The target is an mRNA interferase from Sulfurimonas sediminis.

Target sequence: MMYKRGEIILVNLNPQKNNEAGKIRPCVVISSTEVNEILELLTVLPCTTNLLGEGLFRVFLPTREKLEKDCEVMVEQIRGISYKRVLGSLGITSTQELQKIEQGLKALLEL

Starting nanobody binder, numbered sequentially along the chain like the target: QVQLVESGGGLVQAGGSLRLSCAASGYISSIVIIGWFRQAPGKEREGVAAMSISTGNPLYADSVKGRFTISRDKGKNTVYLQMDSLKPEDTATYYCAAITWSPDSDWLQHWGQGTQVTVSS

Predicted complex (target, then binder):
């Protein structure tokens, strides 16, 4: 099963190193759906239930489908992971949520 | 604060079946997801199956879909992994994992000690 750009997935991010997000948590897929199919790798943004309020690098995701807690996407915690780390899909981001994520990524990466 | 104990591992012939159990104890009311990972020697620990405690909705890794079934005993704090049509590549240490949550903290994780599954050809 291929994961799509904008999909929310449950991911094992261990081991945690330094200030990087770790543990098993929801993440948003930001890599291209077509590239995901080729590389068997995903680029993801982890989520946290430690809500600080929306900002350029924090995008709020309310509960949906199998995402059972309100959380925020941590755009600065961008990470590449293997498909083997994924337990499954929890839902999908809205167009508006993905647009906010994209704005944060442009700023983070100077694009 | 949450303890997980796996059981049910062993040696089985290819094509056979095993049922793993994960007994949870301690502050189990905080568990939101419980499931299984596995790790073969020299490989990364990979996801197998998981279940939402509140909804019972399962998640499965592609490699085990149609062969493995995760379930729960409603009257007890035990989650099961029924493994059918076992293959030698399913040989691994199987770990139970729980994700806990409380209003005062982010998601936290807890791991069992693991149980060995060996599938002979």

Every structure here is computed, and every effect on binding is a judgement drawn from a modelled interface, not a measurement.

## Trial 1: Position 52

What happens when the binder's CDR2 takes a longer polar side chain, through S52Q? The mutation is predicted to be beneficial. Serine hydrogen-bonds to target E68, whereas glutamine lies against target K66 and bonds to its backbone. The extra reach may let it engage more of that loop, although binder W107 loses contact with target R25. This design becomes the incumbent.

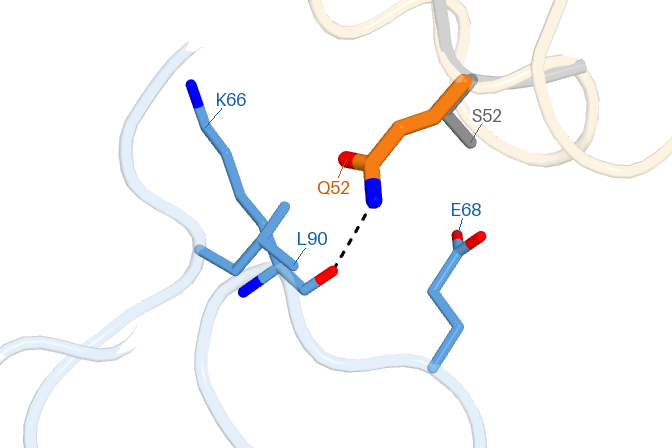
S52Q beside target K66, E68 and L90, with the old side chain gray, the new one orange and target residues blue. These views use one predicted model apiece and draw its polar contacts as dashes; the text follows the consensus of the predictions, so the two can differ.

## Trial 2: All three CDRs

How do I33Y in CDR1, N57R in CDR2 and S105G in CDR3 fare together? The trio is predicted to be beneficial, and all are carried forward.

Isoleucine 33 touches target L10. Tyrosine keeps that contact, extends to target L90 and hydrogen-bonds to the backbone of target K66 and E68, so its ring and polar tip both find partners. Arginine 57 rests on target K66, as asparagine did, and adds a bond to the target E65 backbone. Glycine 105 makes a backbone bond to target T49, which serine only grazed. Meanwhile binder Q52 switches its bond to target E68, and binder D106 loses its bond to target T49. No one mutation can claim the gain.

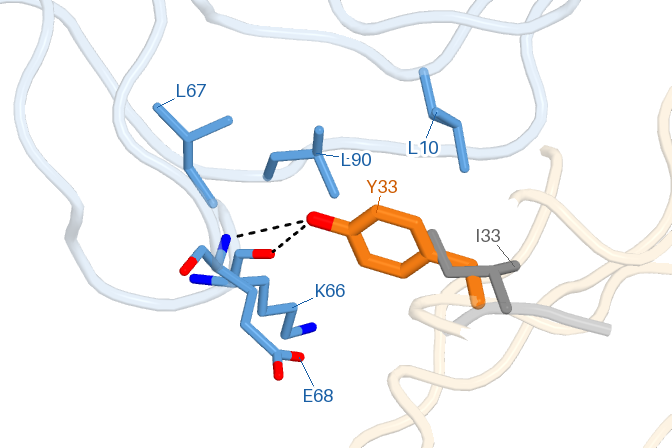
I33Y among target L10, K66, L67, E68 and L90.

## Trial 3: Position 109

What does Q109A, in CDR3, do to the incumbent? It is predicted to be deleterious and is dropped. Glutamine hydrogen-bonds to target N14 and the target I24 backbone while lying against target K23. Alanine only touches I24. A methyl group cannot replace an amide's bonds, which probably explains the cost.

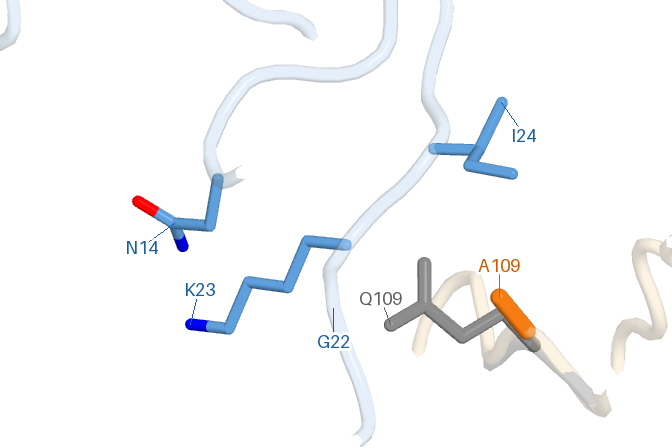
Q109A near target N14, K23 and I24.

## Trial 4: Positions 32, 33 and 52

What about V32I and Y33L in CDR1, with Q52E in CDR2? This set is predicted to be strongly deleterious, and no reliable complex emerges. In the incumbent, V32 touches target E68 and K69, Y33 bonds to the same target loop, and Q52 bonds to E68. Leucine lacks tyrosine's hydroxyl, and glutamate would put a negative charge beside target E68. Either could contribute, and the incumbent stands.

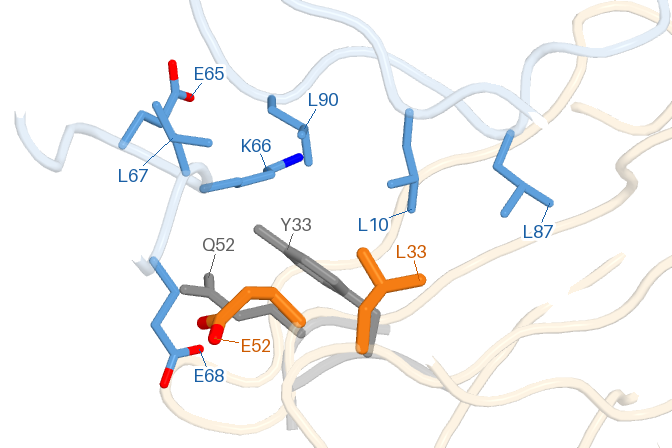
Y33L and Q52E overlaid on the earlier design's pose, near target L10, K66, E68 and L90.

## Trial 5: Position 108

And if CDR3 is trimmed with L108A? The change is predicted to be beneficial, giving a new incumbent. Leucine sits against target K23, while alanine hardly reaches it. The contacts do not explain the gain, but they suggest that hydrophobic bulk beside this lysine is dispensable.

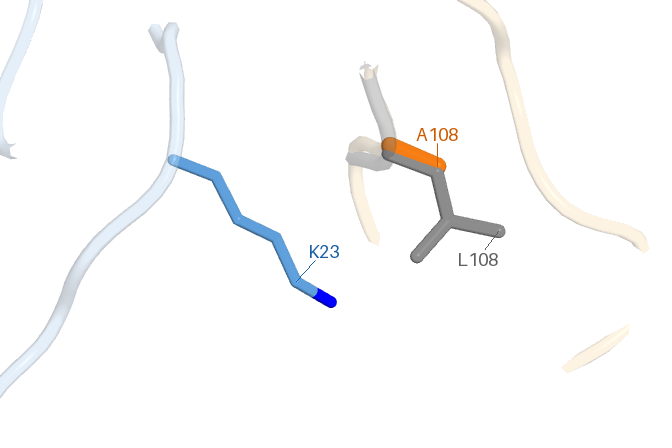
L108A next to target K23.

## Trial 6: Positions 33, 59 and 105

Where do Y33N, L59I in CDR2 and G105N take the design? Their combined effect is predicted to be severely deleterious, with no trustworthy placement of the binder, so none is kept. Asparagine lacks the ring that Y33 lays on target L10 and L90. L59 touches those leucines and target K66, and isoleucine would reshape that fit. G105 bonds to target T49 through its backbone. The blame cannot be divided.

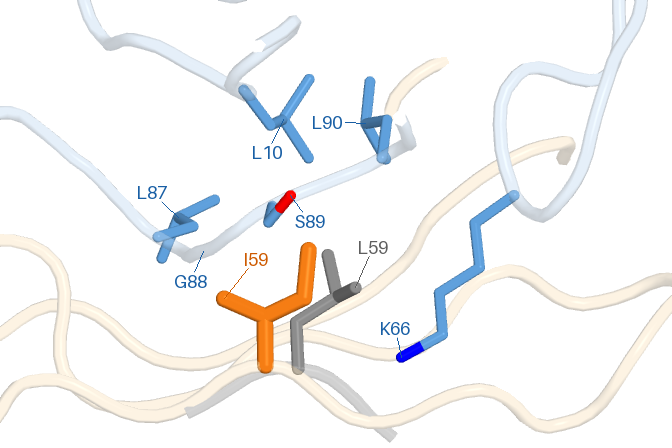
L59I overlaid on the earlier design's pose, near target L10, K66, L87 and L90.

## Trial 7: Position 106

How does the binder respond to D106L in CDR3? This mutation alone is predicted to be strongly deleterious, leaving the binding mode unresolved, and it is discarded. Aspartate forms a salt bridge with target R25 and hydrogen-bonds to target T48. Leucine branches similarly but can do neither, so charge and polarity appear to be what this spot needs.

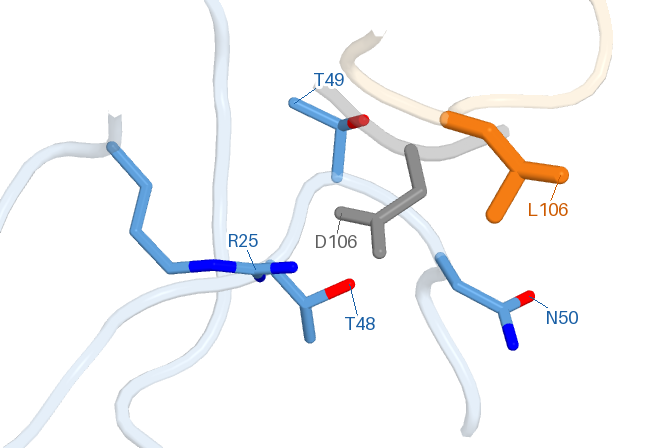
D106L with target R25, T48, T49 and N50.

## Trial 8: Position 101

What follows from W101I, also in CDR3? It is predicted to be neutral, and the incumbent keeps tryptophan. Isoleucine rests on target T49 and K69 just as the larger ring does, and binder D106 regains its bond to T49. A smaller nonpolar side chain seems to cover this surface adequately.

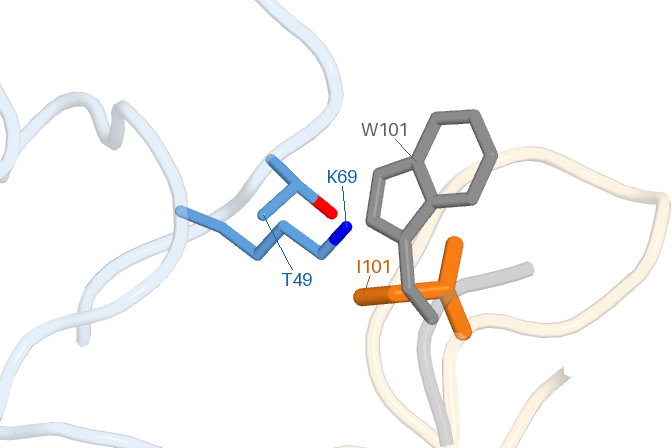
W101I against target T49 and K69.

## Trial 9: Positions 33, 54 and 105

Suppose Y33V, S54A in CDR2 and G105L arrive together: what then? The combination is predicted to be highly deleterious and yields no dependable structure of the complex. Valine and alanine remove the hydroxyls through which Y33 and S54 can bond to the target loop around E68. Leucine adds bulk where G105 meets target T49. Lost polar contacts are a plausible but unisolated cause, and the incumbent remains.

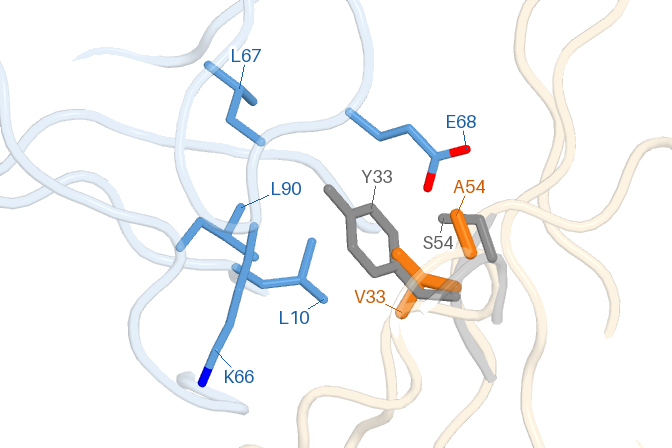
Y33V and S54A overlaid on the earlier design's pose, near target L10, K66, E68 and L90.

## Trial 10: Position 33

What does Y33K do on its own? Lysine is predicted to be strongly deleterious, with no convincing docked arrangement, and is rejected. A positive charge might seem suited to nearby target E68, but tyrosine bonds to that residue's backbone and lies on target L10 and L90. A flexible, charged chain probably fits this partly hydrophobic site poorly.

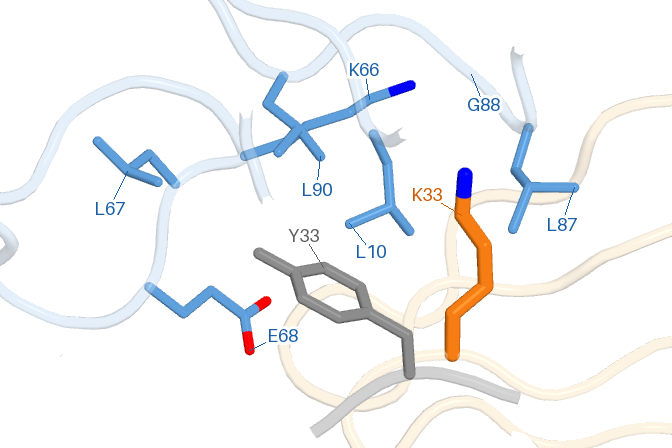
Y33K among target L10, K66, E68, L87 and L90.

## Trial 11: Position 58

Does P58E, in CDR2, change the outlook? The substitution is predicted to be neutral and is not adopted. Both residues bond to target K66 through their own backbone, which may be why side-chain identity matters little. Binder D106 again bonds to target T49, without evident benefit.

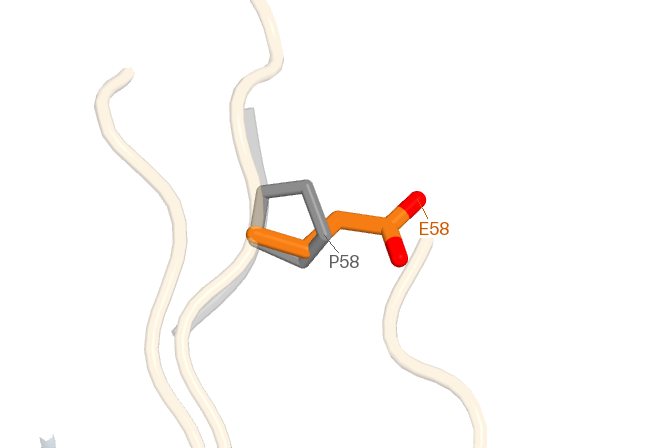
P58E, with no target residue close enough to be drawn.

## Trial 12: Positions 50, 59 and 107

What comes of A50V and L59W in CDR2, plus W107Y in CDR3? Together they are predicted to be heavily deleterious, so the incumbent holds.

Alanine 50 sits against target L87, which valine only brushes. Tryptophan 59 leaves leucine's partners, target L10, K66 and L90, for target L87 and G88. Tyrosine 107 keeps target R25, P26 and T49 and adds T48, but loses K69, C71 and a backbone bond to K23. Elsewhere, binder Y33 and G47 lose their bonds to target E68 and K84 respectively, and binder R57 comes near the like charge of target K66. Such scattered changes suggest a shifted fit, with no single culprit established.

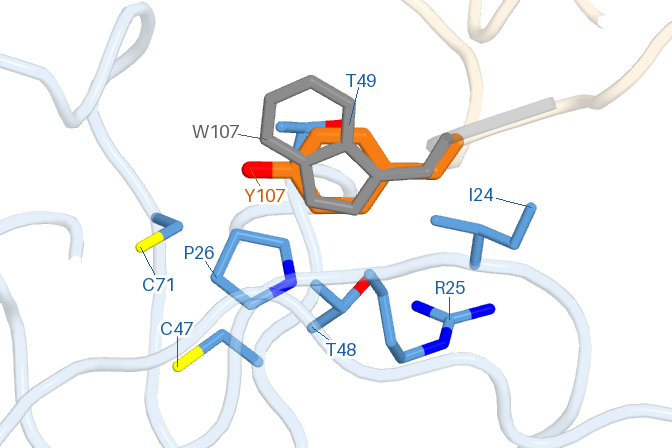
W107Y beside target R25, P26, T48, T49 and C71.

## Trial 13: Position 105

What if glycine gives way to an aromatic residue, in G105Y? The result is predicted to be neutral, and glycine stays. Its backbone bond to target T49 disappears, and tyrosine finds no stable partner. Binder D106 picks up a bond to T49, perhaps compensating, while binder W107 loses target C71. Bulk at 105 therefore seems an unlikely explanation for trials 6 and 9.

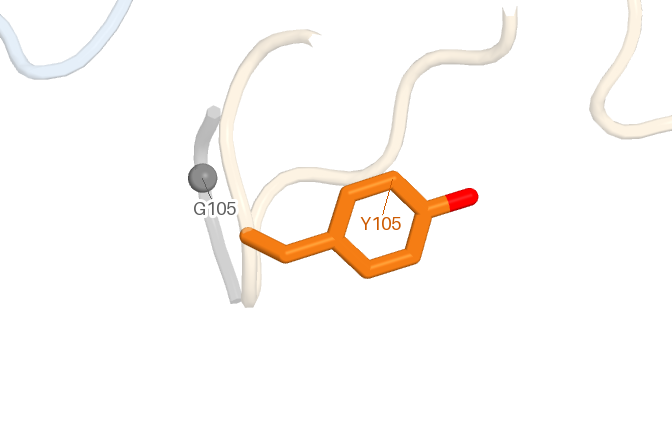
G105Y with the old binder overlaid on the new pose and no target residue near enough to be drawn.

## Trial 14: Positions 32, 50 and 54

How does the design take V32L, A50F and S54D? The three are predicted to be strongly deleterious as a group, no credible pose is found, and none is retained. V32 touches target E68, S54 hydrogen-bonds to it, and A50 touches target L87. Aspartate could repel E68, while leucine and phenylalanine could crowd their sites. This trial cannot separate those possibilities.

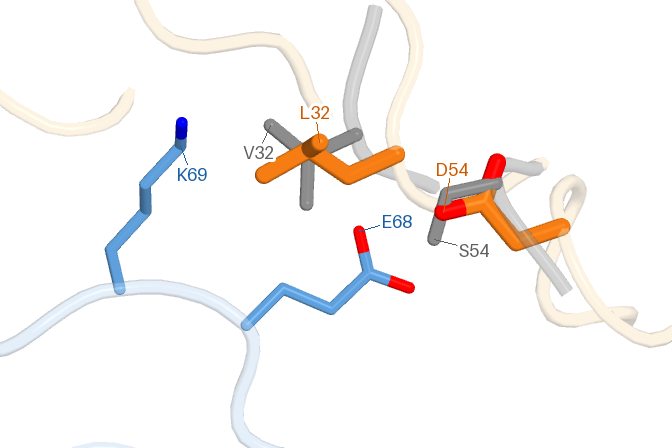
V32L and S54D near target E68 and K69.

## Trial 15: Positions 57, 97 and 105

What is the effect of R57I with A97I and G105R, the latter two in CDR3? The set is predicted to be deleterious and is left behind. Isoleucine 57 keeps target K66 but loses arginine's bond to the target E65 backbone. Isoleucine 97 settles on target I24, which alanine scarcely reached, and the backbone bond at 105 moves from target T49 to K23. Binder Y33 also loses its bond to target E68. The added hydrophobic contact apparently fails to offset the other changes.

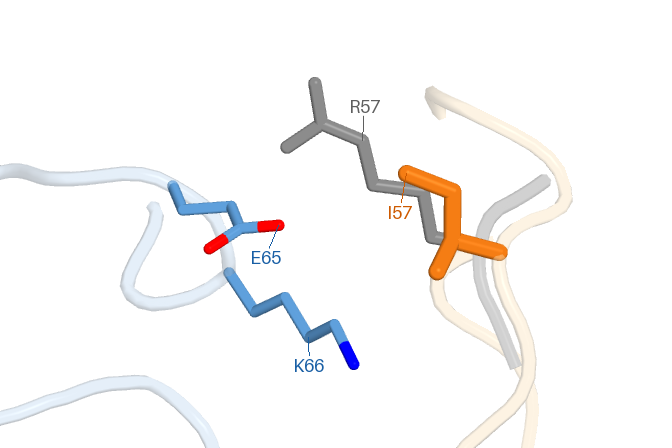
R57I beside target E65 and K66.

## Trial 16: An amide at 33

How does Y33Q compare with the incumbent? It is predicted to be severely deleterious, with no reliable binding mode, and tyrosine is retained. Glutamine can hydrogen-bond, but it is shorter and offers no flat ring to target L10 and L90. Polarity alone seems insufficient here.

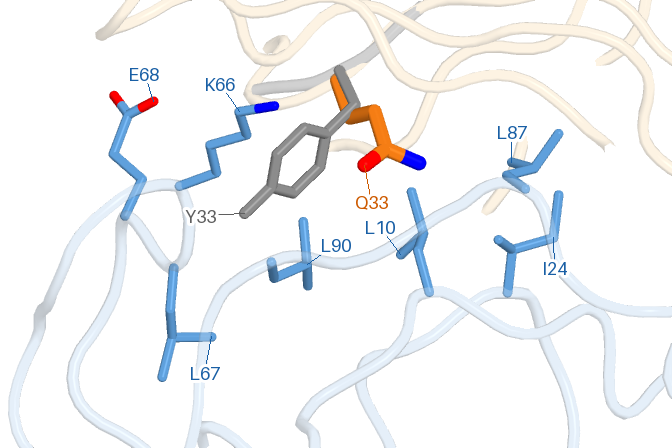
Y33Q overlaid on the earlier design's pose, near target L10, K66, E68 and L90.

## Trial 17: A phenyl ring at 33

And Y33F, which removes only the hydroxyl? This small change is predicted to be strongly deleterious and is not kept. Phenylalanine still lies on target L10 and L90, but the bonds to the backbone of target K66 and E68 vanish. That points to the hydroxyl as a major contributor, with the ring probably holding it in place. Isoleucine served in the earliest designs, so this dependence may be particular to the incumbent's arrangement.

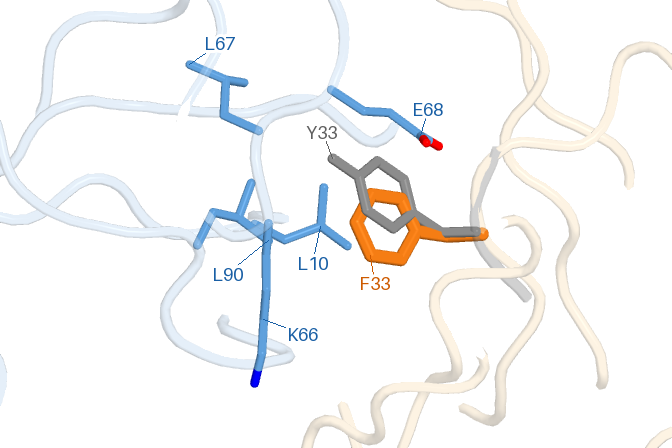
Y33F among target L10, K66, L67, E68 and L90.

## Trial 18: Position 57

What does R57H bring to CDR2? Histidine is predicted to be neutral, so arginine stays. Contact with target K66 survives, while the bond to the target E65 backbone goes. That bond appears dispensable, and its loss alone is unlikely to explain trial 15.

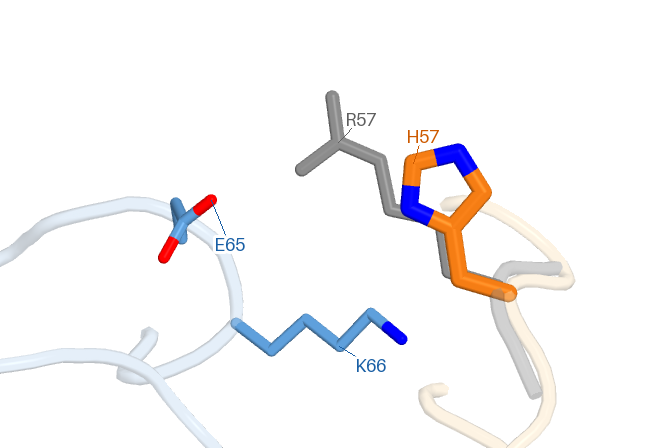
R57H next to target E65 and K66.

## Trial 19: Proline at 106

What happens with D106P? It is predicted to be strongly deleterious, the binder cannot be placed with confidence, and the incumbent is unchanged. Proline gives up the salt bridge with target R25 and the bond to target T48, and may also distort CDR3. Since leucine fares similarly, the missing carboxylate is the simplest shared explanation.

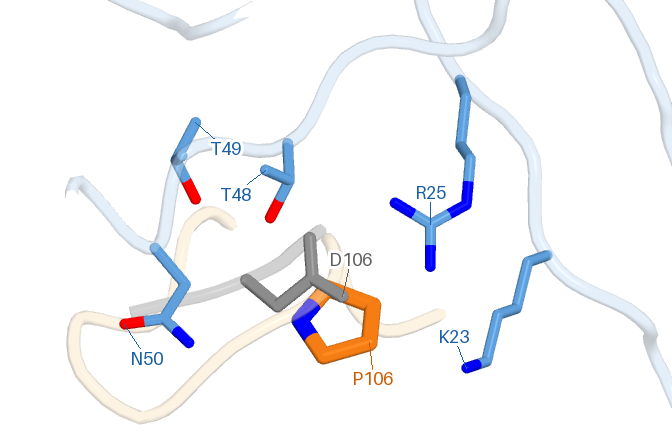
D106P near target K23, R25, T48 and T49.

## What this target wants

The best design overall is the incumbent from trial 5, carrying I33Y, S52Q, N57R, S105G and L108A. Its modelled interface is confident, and it is predicted to be far better than the start.

Final binder sequence: QVQLVESGGGLVQAGGSLRLSCAASGYISSIVYIGWFRQAPGKEREGVAAMQISTGRPLYADSVKGRFTISRDKGKNTVYLQMDSLKPEDTATYYCAAITWSPDGDWAQHWGQGTQVTVSS

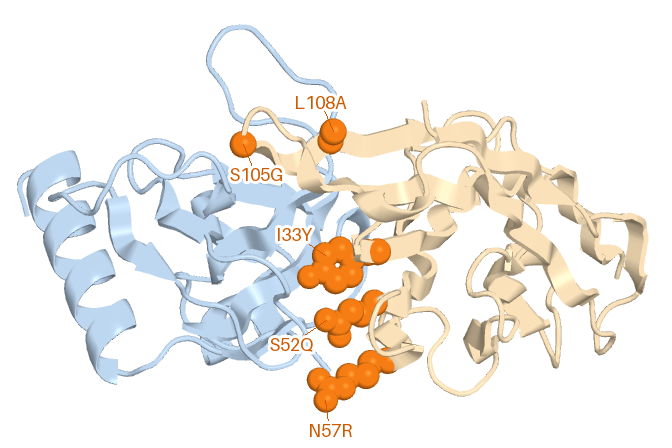
The whole final complex, with the target pale blue, the binder pale orange and side chains that differ from the start as orange spheres.

The predictions favor tyrosine at binder position 33, with its ring on target L10 and L90 and its hydroxyl available to the backbone of target K66 and E68. They favor aspartate at 106, facing target R25 and T48, and glutamine at 109, bonding to target N14 and I24. Glutamine is preferred to serine at 52, and alanine to leucine at 108. Binder positions 57, 58, 101 and 105 each tolerate the single substitution tried on the incumbent.

Binder W107, L59, A50, V32 and S54 also contact the target, but change only in groups, so keeping them is a precaution. The framework contacts of binder F37 and W111 with target I24 go untested.

The predictions argue most firmly against replacing Y33, removing the carboxylate at 106 or stripping the amide from 109. More tentatively, they disfavor acidic residues at binder 52 and 54, beside target E68, and extra bulk at binder 50 and 59.